# A nanobody against the quinol monooxygenase YgiN

A glutamine on an exposed strand of YgiN, a bacterial quinol monooxygenase, offered a binding partner both backbone groups for hydrogen bonding and a side chain to lean against. The nanobody in this study covered that strand and the helical surface beside it.

Target sequence: MVKFGLLVLLEAKPGKEAEAAAFLKSALPLVEAEPETTAWFGIQIGPSTFGIFDVFPDEAGRQAHLTGKVAAALMEKAADLFQGSPNIQQANVLASKLPK

Starting nanobody sequence: EVQLVESGGGLVQPGGSLRLSCAASGVTGDIKPMGWFRQAPGKGREFVATHLDPSDYHRTNYADSVKGRFTISRDNAGNSVYLQMNSLRAEDTAVYYCLFIIPGEYNPYRLLAYWGQGTQVTVSS

Predicted complex (target, then binder):
């Protein structure tokens, strides 16, 4: 059961939109290696606006993700791909429906 | 206001050691991850190591290129992070940056990333 989330909003620099999309797709193998990350979504919500939404069963899982390889890869690429710092928002999961 | 100050960089021969320090001031909330990144000339910023908060020191991650040679640690009483770098190689030459992720004072749901200005490490054969 998931109770905690992170919502990350990312605005690609002009001309970096394709690279930003590719980066999010390339993160999937790293996420698959994180047992404490219950679900993870790389998303695009506009031509240059991207995001990550992920969920965890507890605060310890959320903190493990923040020190994990996906977060490290994002921070490596942030200056090259995105405007400003990543907009990282902690979330309480109020309701969820996940595949069995 | 949050400020990060790195120190401990310098010139060292291959096989040598350095210890980097990064201290945060002006912090008003719990620091989430702390970490080190580096940037070699002509390259992008590269992850080195990260550590969760002081009470959970078992949660560390290292880049494969530094595993077994570098050790990250945190000051349990303060807002400092350290990087012990042993067996240094020419390819470790870079500007090293610390990163702190801290909940915002006015909106603790928002996590803010703070970078230091960097400290130069030069490994010269």
């Amino acid at each position: 059961m998931v109770k905690f989330g992170l919502l990350v909003l990312l605005e690609a620099k002009p001309g970096k939109e394709a690279e930003a999309a590719a980066f999010l797709k390339s993160a999937l193998p790293l996420v698959e290696a994180e047992p404490e990350t219950t679900a993870w979504f790389g998303i695009q919500i506009g031509p240059s606006t991207f995001g990550i939404f992920d969920v965890f069963p507890d605060e310890a899982g959320r903190q493990a993700h923040l020190t994990g390889k996906v977060a490290a890869a994002l921070m490596e690429k942030a200056a090259d791909l995105f405007q400003g710092s990543p907009n990282i928002q902690q979330a309480n999961v109020l309701a969820s429906k996940l595949p069995k | 206001e949050v400020q990060l100050v790195e120190s401990g960089g310098g010139l060292v021969q291959p096989g040598g050691s350095l210890r980097l320090s990064c201290a945060a001031s002006g912090v008003t909330g719990d620091i989430k991850p702390m970490g080190w990144f580096r940037q070699a000339p002509g390259k992008g910023r590269e992850f080195v190591a990260t550590h969760l908060d002081p009470s959970d020191y078992h949660r560390t991650n290292y880049a494969d290129s530094v595993k077994g040679r570098f050790t990250i640690s945190r000051d349990n009483a303060g807002n400092s992070v350290y990087l012990q770098m042993n067996s240094l190689r020419a390819e470790d030459t870079a500007v090293y940056y610390c990163l702190f992720i801290i909940p915002g004072e006015y909106n603790p749901y928002r996590l803010l990333a703070y970078w230091g200005q960097g400290t130069q490490v030069t490994v010269s054969s």

All structures and outcomes described here were computed, and none was confirmed by experiment. Residues are numbered sequentially along each chain, without an antibody numbering scheme, and every substitution was made in the binder.

The glutamine was target Q90. In the starting model, the binder's CDR3 ran along its strand, with Y109 pairing with the backbone of Q90 and L111 with that of target I88. CDR1 and CDR2 met target Q63, L66 and T67, while framework aromatics covered target A72, M75 and E76. This nanobody served as the first working design.

## Y109H

Carrying Y109H, the binder was predicted to bind about as well as the working design. The CDR3 tyrosine had hydrogen-bonded to target N92. Histidine exchanged that bond for one to the backbone of target Q90 and preserved the main-chain pairing with the same residue. Such pairing requires no particular side chain, which may explain the tolerance. Y109 was retained.

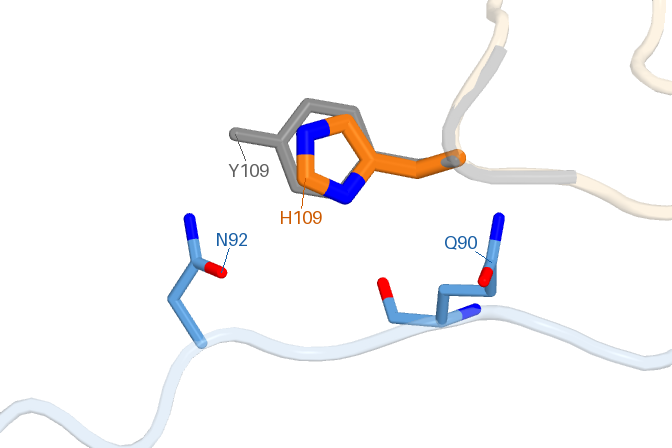
Y109H near target Q90 and N92, with the old side chain in gray, the new one in orange and target residues in blue. These views use one predicted model apiece and draw its polar contacts as dashes; only those that persist from model to model count as bonds in the text.

## R59F+L111V

With R59F+L111V, binding was expected to be far poorer. R59 in CDR2 had formed a salt bridge with target E36, and L111 in CDR3 had nestled among target L66, I88 and Q90. The mutant could not be placed reliably on the target, so its contacts were unknown. Phenylalanine removed a charge and valine shortened a hydrophobic side chain, and either could have been responsible. Neither was kept.

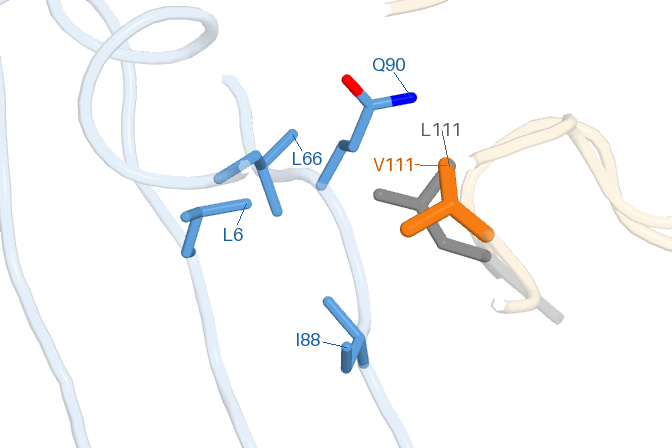
The L111V substitution, with target L6, L66, I88 and Q90.

## R110H

For R110H, the prediction was essentially no change in binding. The CDR3 arginine had lain against target N87 and hydrogen-bonded to it. Histidine did both and also touched target Q89. A smaller polar side chain apparently sufficed without offering an advantage, and the arginine stayed.

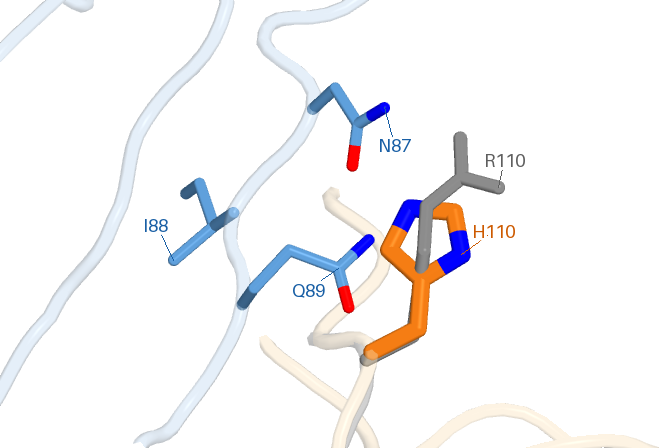
R110H beside target N87, I88 and Q89.

## R59S+L111W

In terms of predicted binding, R59S+L111W was a large step backward from the working design. No dependable arrangement of the complex emerged. Serine could not reproduce the salt bridge to target E36, and tryptophan may have been too bulky for the space that leucine had filled between target L66 and I88. Because the same two positions had again changed together, their effects could not be separated. The pair was discarded.

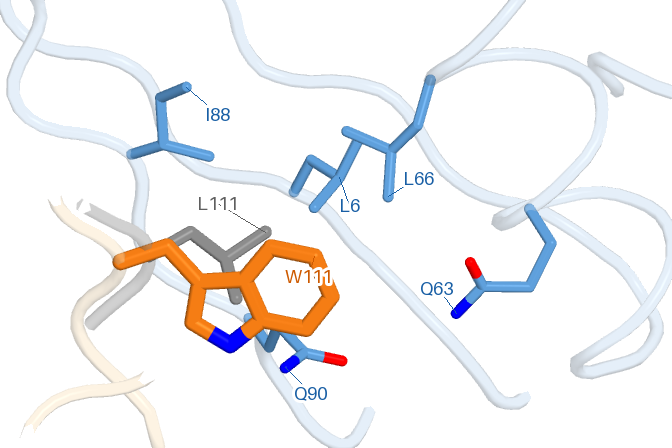
The L111W substitution, with target L6, Q63, L66, I88 and Q90.

## P33L

The next mutant modelled was P33L, and it appeared to enhance binding. Proline in CDR1 had rested against L66 and T67 on the target's helical surface, and leucine met the same residues. The partners alone therefore did not explain the gain, although a longer, more adaptable nonpolar side chain may have fitted them more closely. P33L entered the working design.

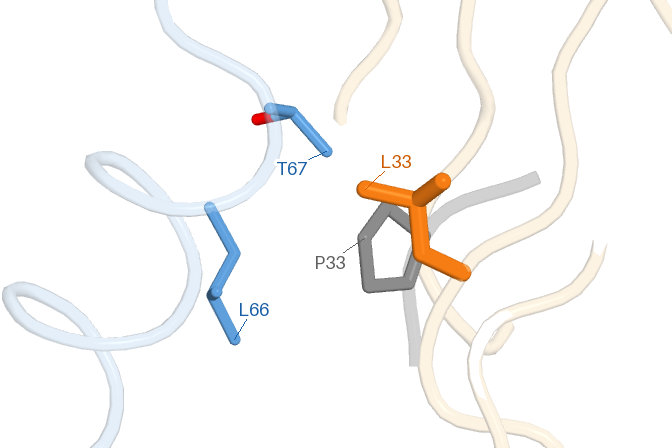
P33L with target L66 and T67.

## L112V

Carrying L112V, the binder was about level with the working design in computed binding. Although it directly followed L111 in CDR3, this residue made no lasting contact with the target as either leucine or valine. Shortening it presumably took nothing from the interface, and the substitution was not adopted.

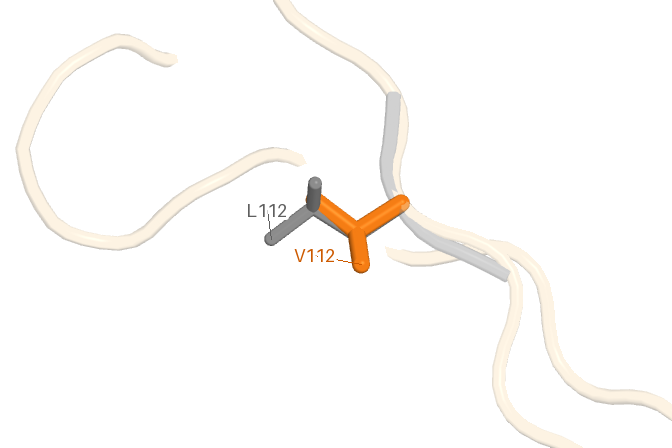
L112V, with no target residue near enough to be drawn.

## D56Q+L111V

When D56Q+L111V was introduced, binding was predicted to be far poorer, and the complex had no trustworthy geometry. D56 in CDR2 had only grazed target Q63, whereas L111 had supplied both nonpolar contact and backbone pairing at target I88. This loss occurred with binder R59 intact, so suspicion fell on L111V, although it had not been tested alone. The shorter, β-branched valine may have failed to reach across to target L66. Both substitutions were dropped.

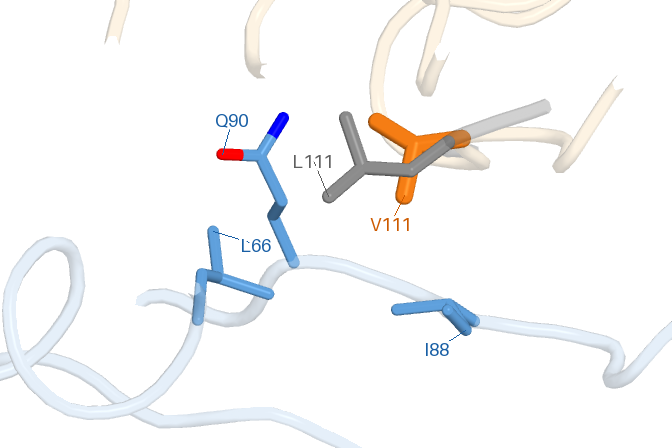
The L111V substitution, with target L66, I88 and Q90.

## D56Y

For D56Y, the predicted verdict was no appreciable effect on binding. The aspartate's marginal contact with target Q63 disappeared, and the tyrosine found no regular partner. The acidic group thus seemed dispensable, which strengthened the case against L111V in the preceding mutant. The working design was left as it was.

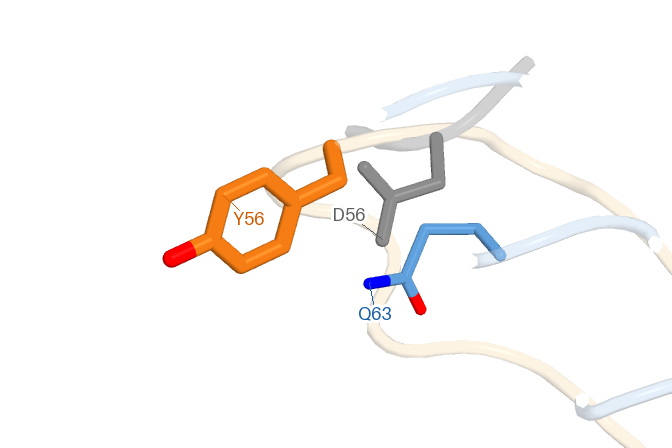
D56Y near target Q63.

## L52M

In terms of predicted binding, L52M was an improvement over the working design. This CDR2 position lay against target Q63 and T67 both before and after the substitution, so no new partner accounted for the result. Methionine is unbranched and more flexible than leucine, and it may have conformed better to the nonpolar parts of those side chains. L52M was carried forward alongside P33L.

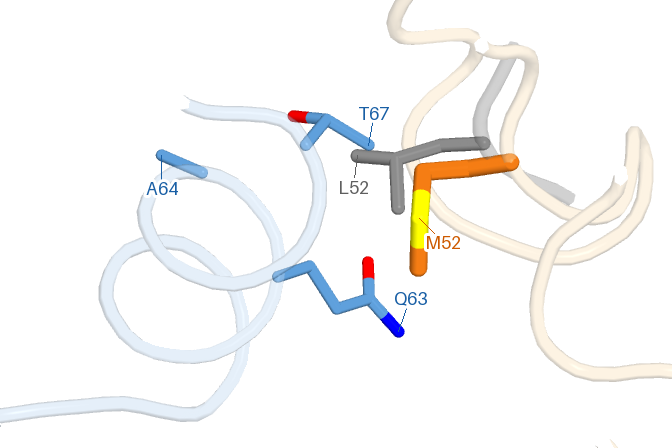
L52M with target Q63, A64 and T67.

## R110L

When R110L was modelled, it appeared to leave binding unaffected. Leucine gave up the hydrogen bond to target N87 and merely brushed N87, I88 and Q89. Elsewhere, binder R59 gained a hydrogen bond to the backbone of target A60. Either the bond to N87 was worth little or the new one offset its loss. R110 remained.

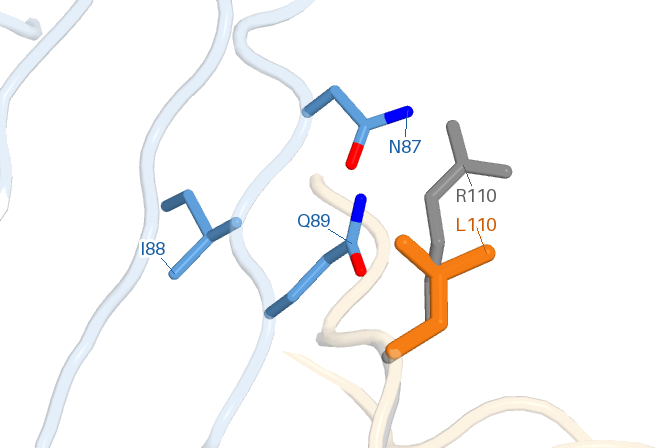
R110L beside target N87, I88 and Q89.

## P54T+D56Y

Carrying P54T+D56Y, the binder was predicted to bind better than the working design, in which neither CDR2 position had held a persistent contact. T54 now lay against target Q63 and hydrogen-bonded to it, while Y56 rested on target E59 and Q63. The neighbouring binder residue Y57 shifted from target A60 to A64 and T67, forming a hydrogen bond with the latter. In exchange, binder L33 lost touch with target L66, and the salt bridge from binder R59 to target E36 disappeared.

Replacing proline added a hydroxyl group and plausibly freed the loop to settle along the helix. D56Y alone had been neutral in an earlier background, but P54T was never tested alone, so the gain could have come from the threonine or from the combination. Both joined the working design.

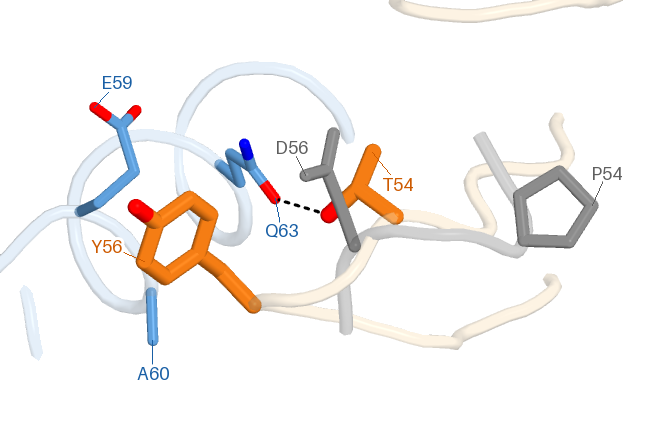
P54T+D56Y with target E59, A60 and Q63.

## L112V revisited

With L112V made in the updated working design, binding was expected to be comparable. Once more, neither leucine nor valine engaged the target consistently. The changes in CDR2 had evidently given this CDR3 side chain no new role, and leucine was retained.

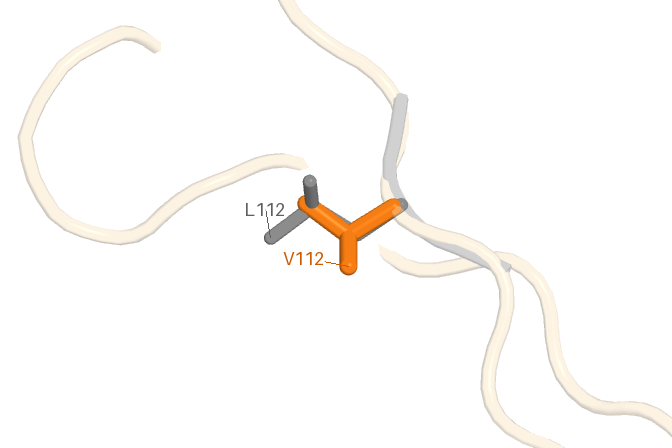
L112V, with no target residue within drawing distance.

## R110S

For R110S, the computed outcome was little change in binding. The arginine's hydrogen bond to target N87 gave way to one between serine and target Q89, on the same face of the strand. Histidine, leucine and serine had now all been tolerated, suggesting that the target demanded neither charge nor length at this position. The substitution was set aside.

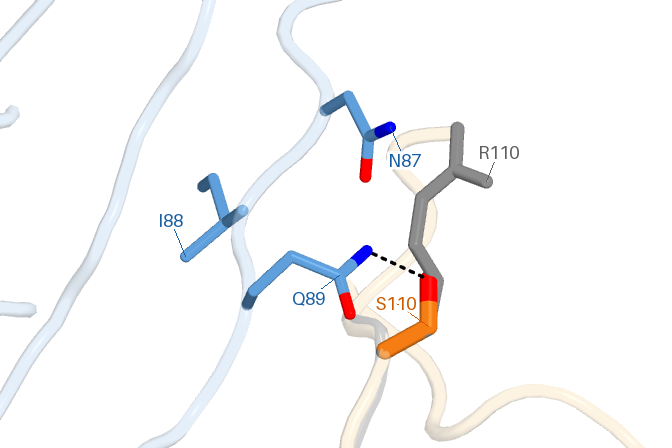
R110S beside target N87, I88 and Q89.

## I101L

In terms of modelled binding, I101L was neither a gain nor a loss. Both isomers at this CDR3 position only skimmed target M75. Binder L33 regained its contact with target L66, as did binder Y57 with target A60, but these adjustments brought no evident benefit. The working design kept I101.

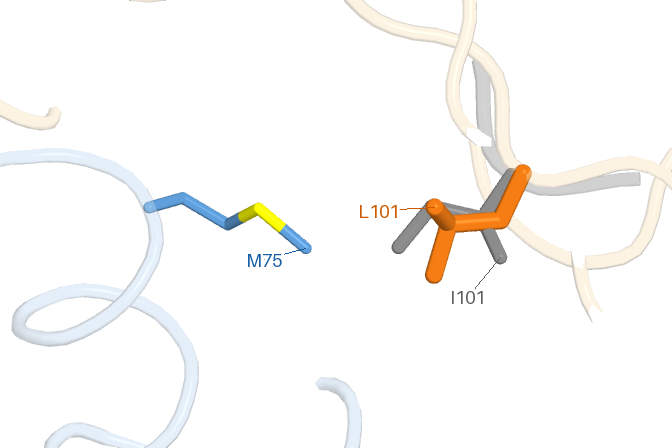
I101L near target M75.

## Y57F

The substitution modelled next was Y57F, which appeared to leave binding much as it was. The CDR2 tyrosine had covered target Q63, A64 and T67 and hydrogen-bonded to T67. Phenylalanine lost its hold on T67 and lay over target A60, Q63 and A64. A ring against the helix seemed sufficient without the hydroxyl group. Y57 stayed in place.

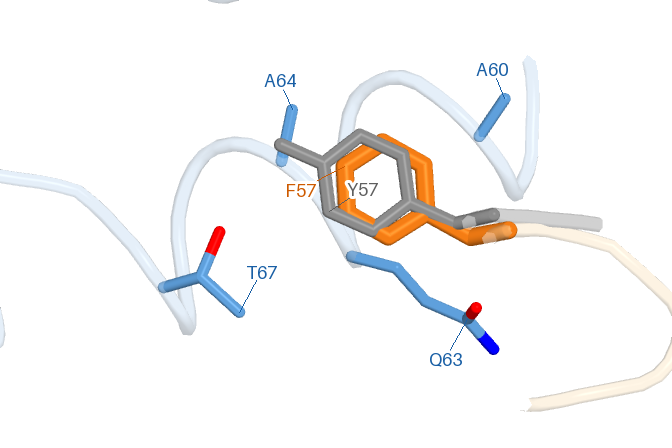
Y57F with target A60, Q63, A64 and T67.

## L111Y

Carrying L111Y, the binder was predicted to be severely impaired relative to the working design. The contacts did not explain the loss. Tyrosine still met target L66, I88 and Q90, kept the backbone pairing with I88 and added a hydrogen bond to Q90. Binder Y109 also came to rest against Q90, and a backbone hydrogen bond linked binder A113 to target S85.

A large ring with a polar tip may have strained a site suited to leucine. Whatever the cause, this mutant isolated position 111 as sensitive and showed that added contacts need not signal a better fit. It was rejected.

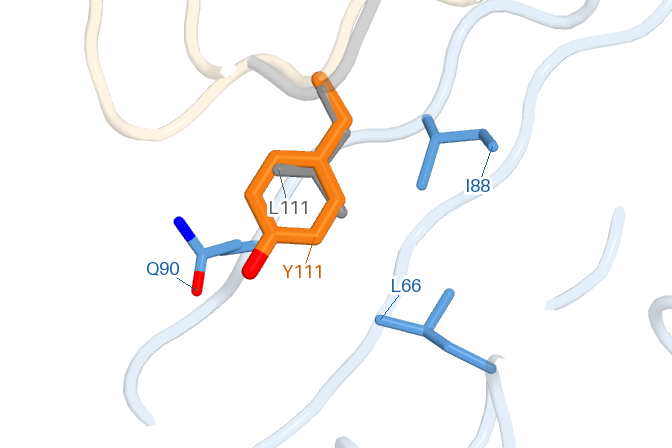
L111Y with target L66, I88 and Q90.

## A113I

With A113I, binding was expected to be better. Alanine in CDR3 had scarcely reached target M75 and S85. Isoleucine made full contact with both and extended to target P86 and I88, while binder framework residue R45 settled against target E76. The larger hydrophobic side chain probably filled vacant space between the helix and the start of the strand. A113I was adopted.

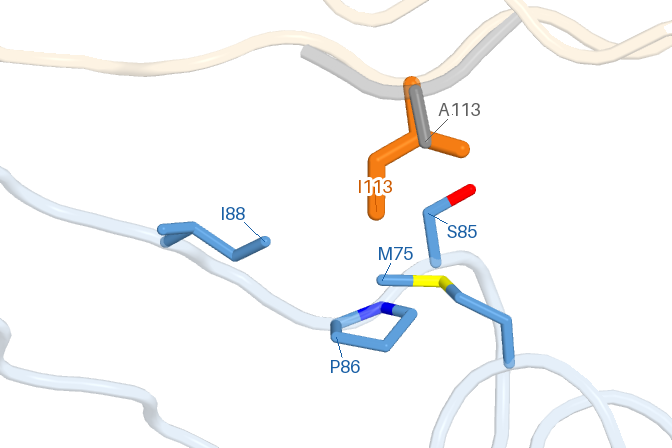
A113I with target M75, S85, P86 and I88.

## The resulting design

The best design overall carried P33L+L52M+P54T+D56Y+A113I. It was predicted to bind far better than the starting nanobody, and its interface was modelled with confidence.

Final sequence: EVQLVESGGGLVQPGGSLRLSCAASGVTGDIKLMGWFRQAPGKGREFVATHMDTSYYHRTNYADSVKGRFTISRDNAGNSVYLQMNSLRAEDTAVYYCLFIIPGEYNPYRLLIYWGQGTQVTVSS

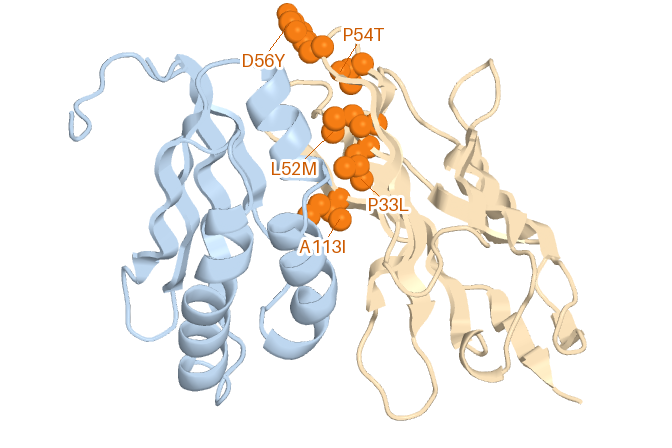
The whole final complex, with the target in pale blue, the binder in pale orange and side chains that differ from the start as orange spheres.

## What YgiN asked of a binder

Along the target strand, the predictions favored a CDR3 that paired its backbone with I88 and Q90 and held leucine at binder position 111. Isoleucine at 113 extended the nonpolar contact toward target M75 and P86. Binder positions 101, 109, 110 and 112 accepted the substitutions tried without benefiting from them.

On the helical surface around target Q63, L66 and T67, the predictions favored leucine at binder position 33 and methionine at 52. They also preferred threonine at 54, hydrogen-bonded to Q63, in combination with tyrosine at 56. Either aromatic residue tested served at 57. Framework residues F37, F47 and W115 covered target A72, M75 and E76 in both the first and final designs, but they were never varied.

The main thing to avoid was replacing binder L111. Every mutant with valine, tryptophan or tyrosine there was computed to bind far worse, although only tyrosine was tested alone. Individual polar side-chain contacts, including the salt bridge to target E36, appeared more expendable. Overall, the predictions favored preserved strand pairing and nonpolar side chains sized to the space available.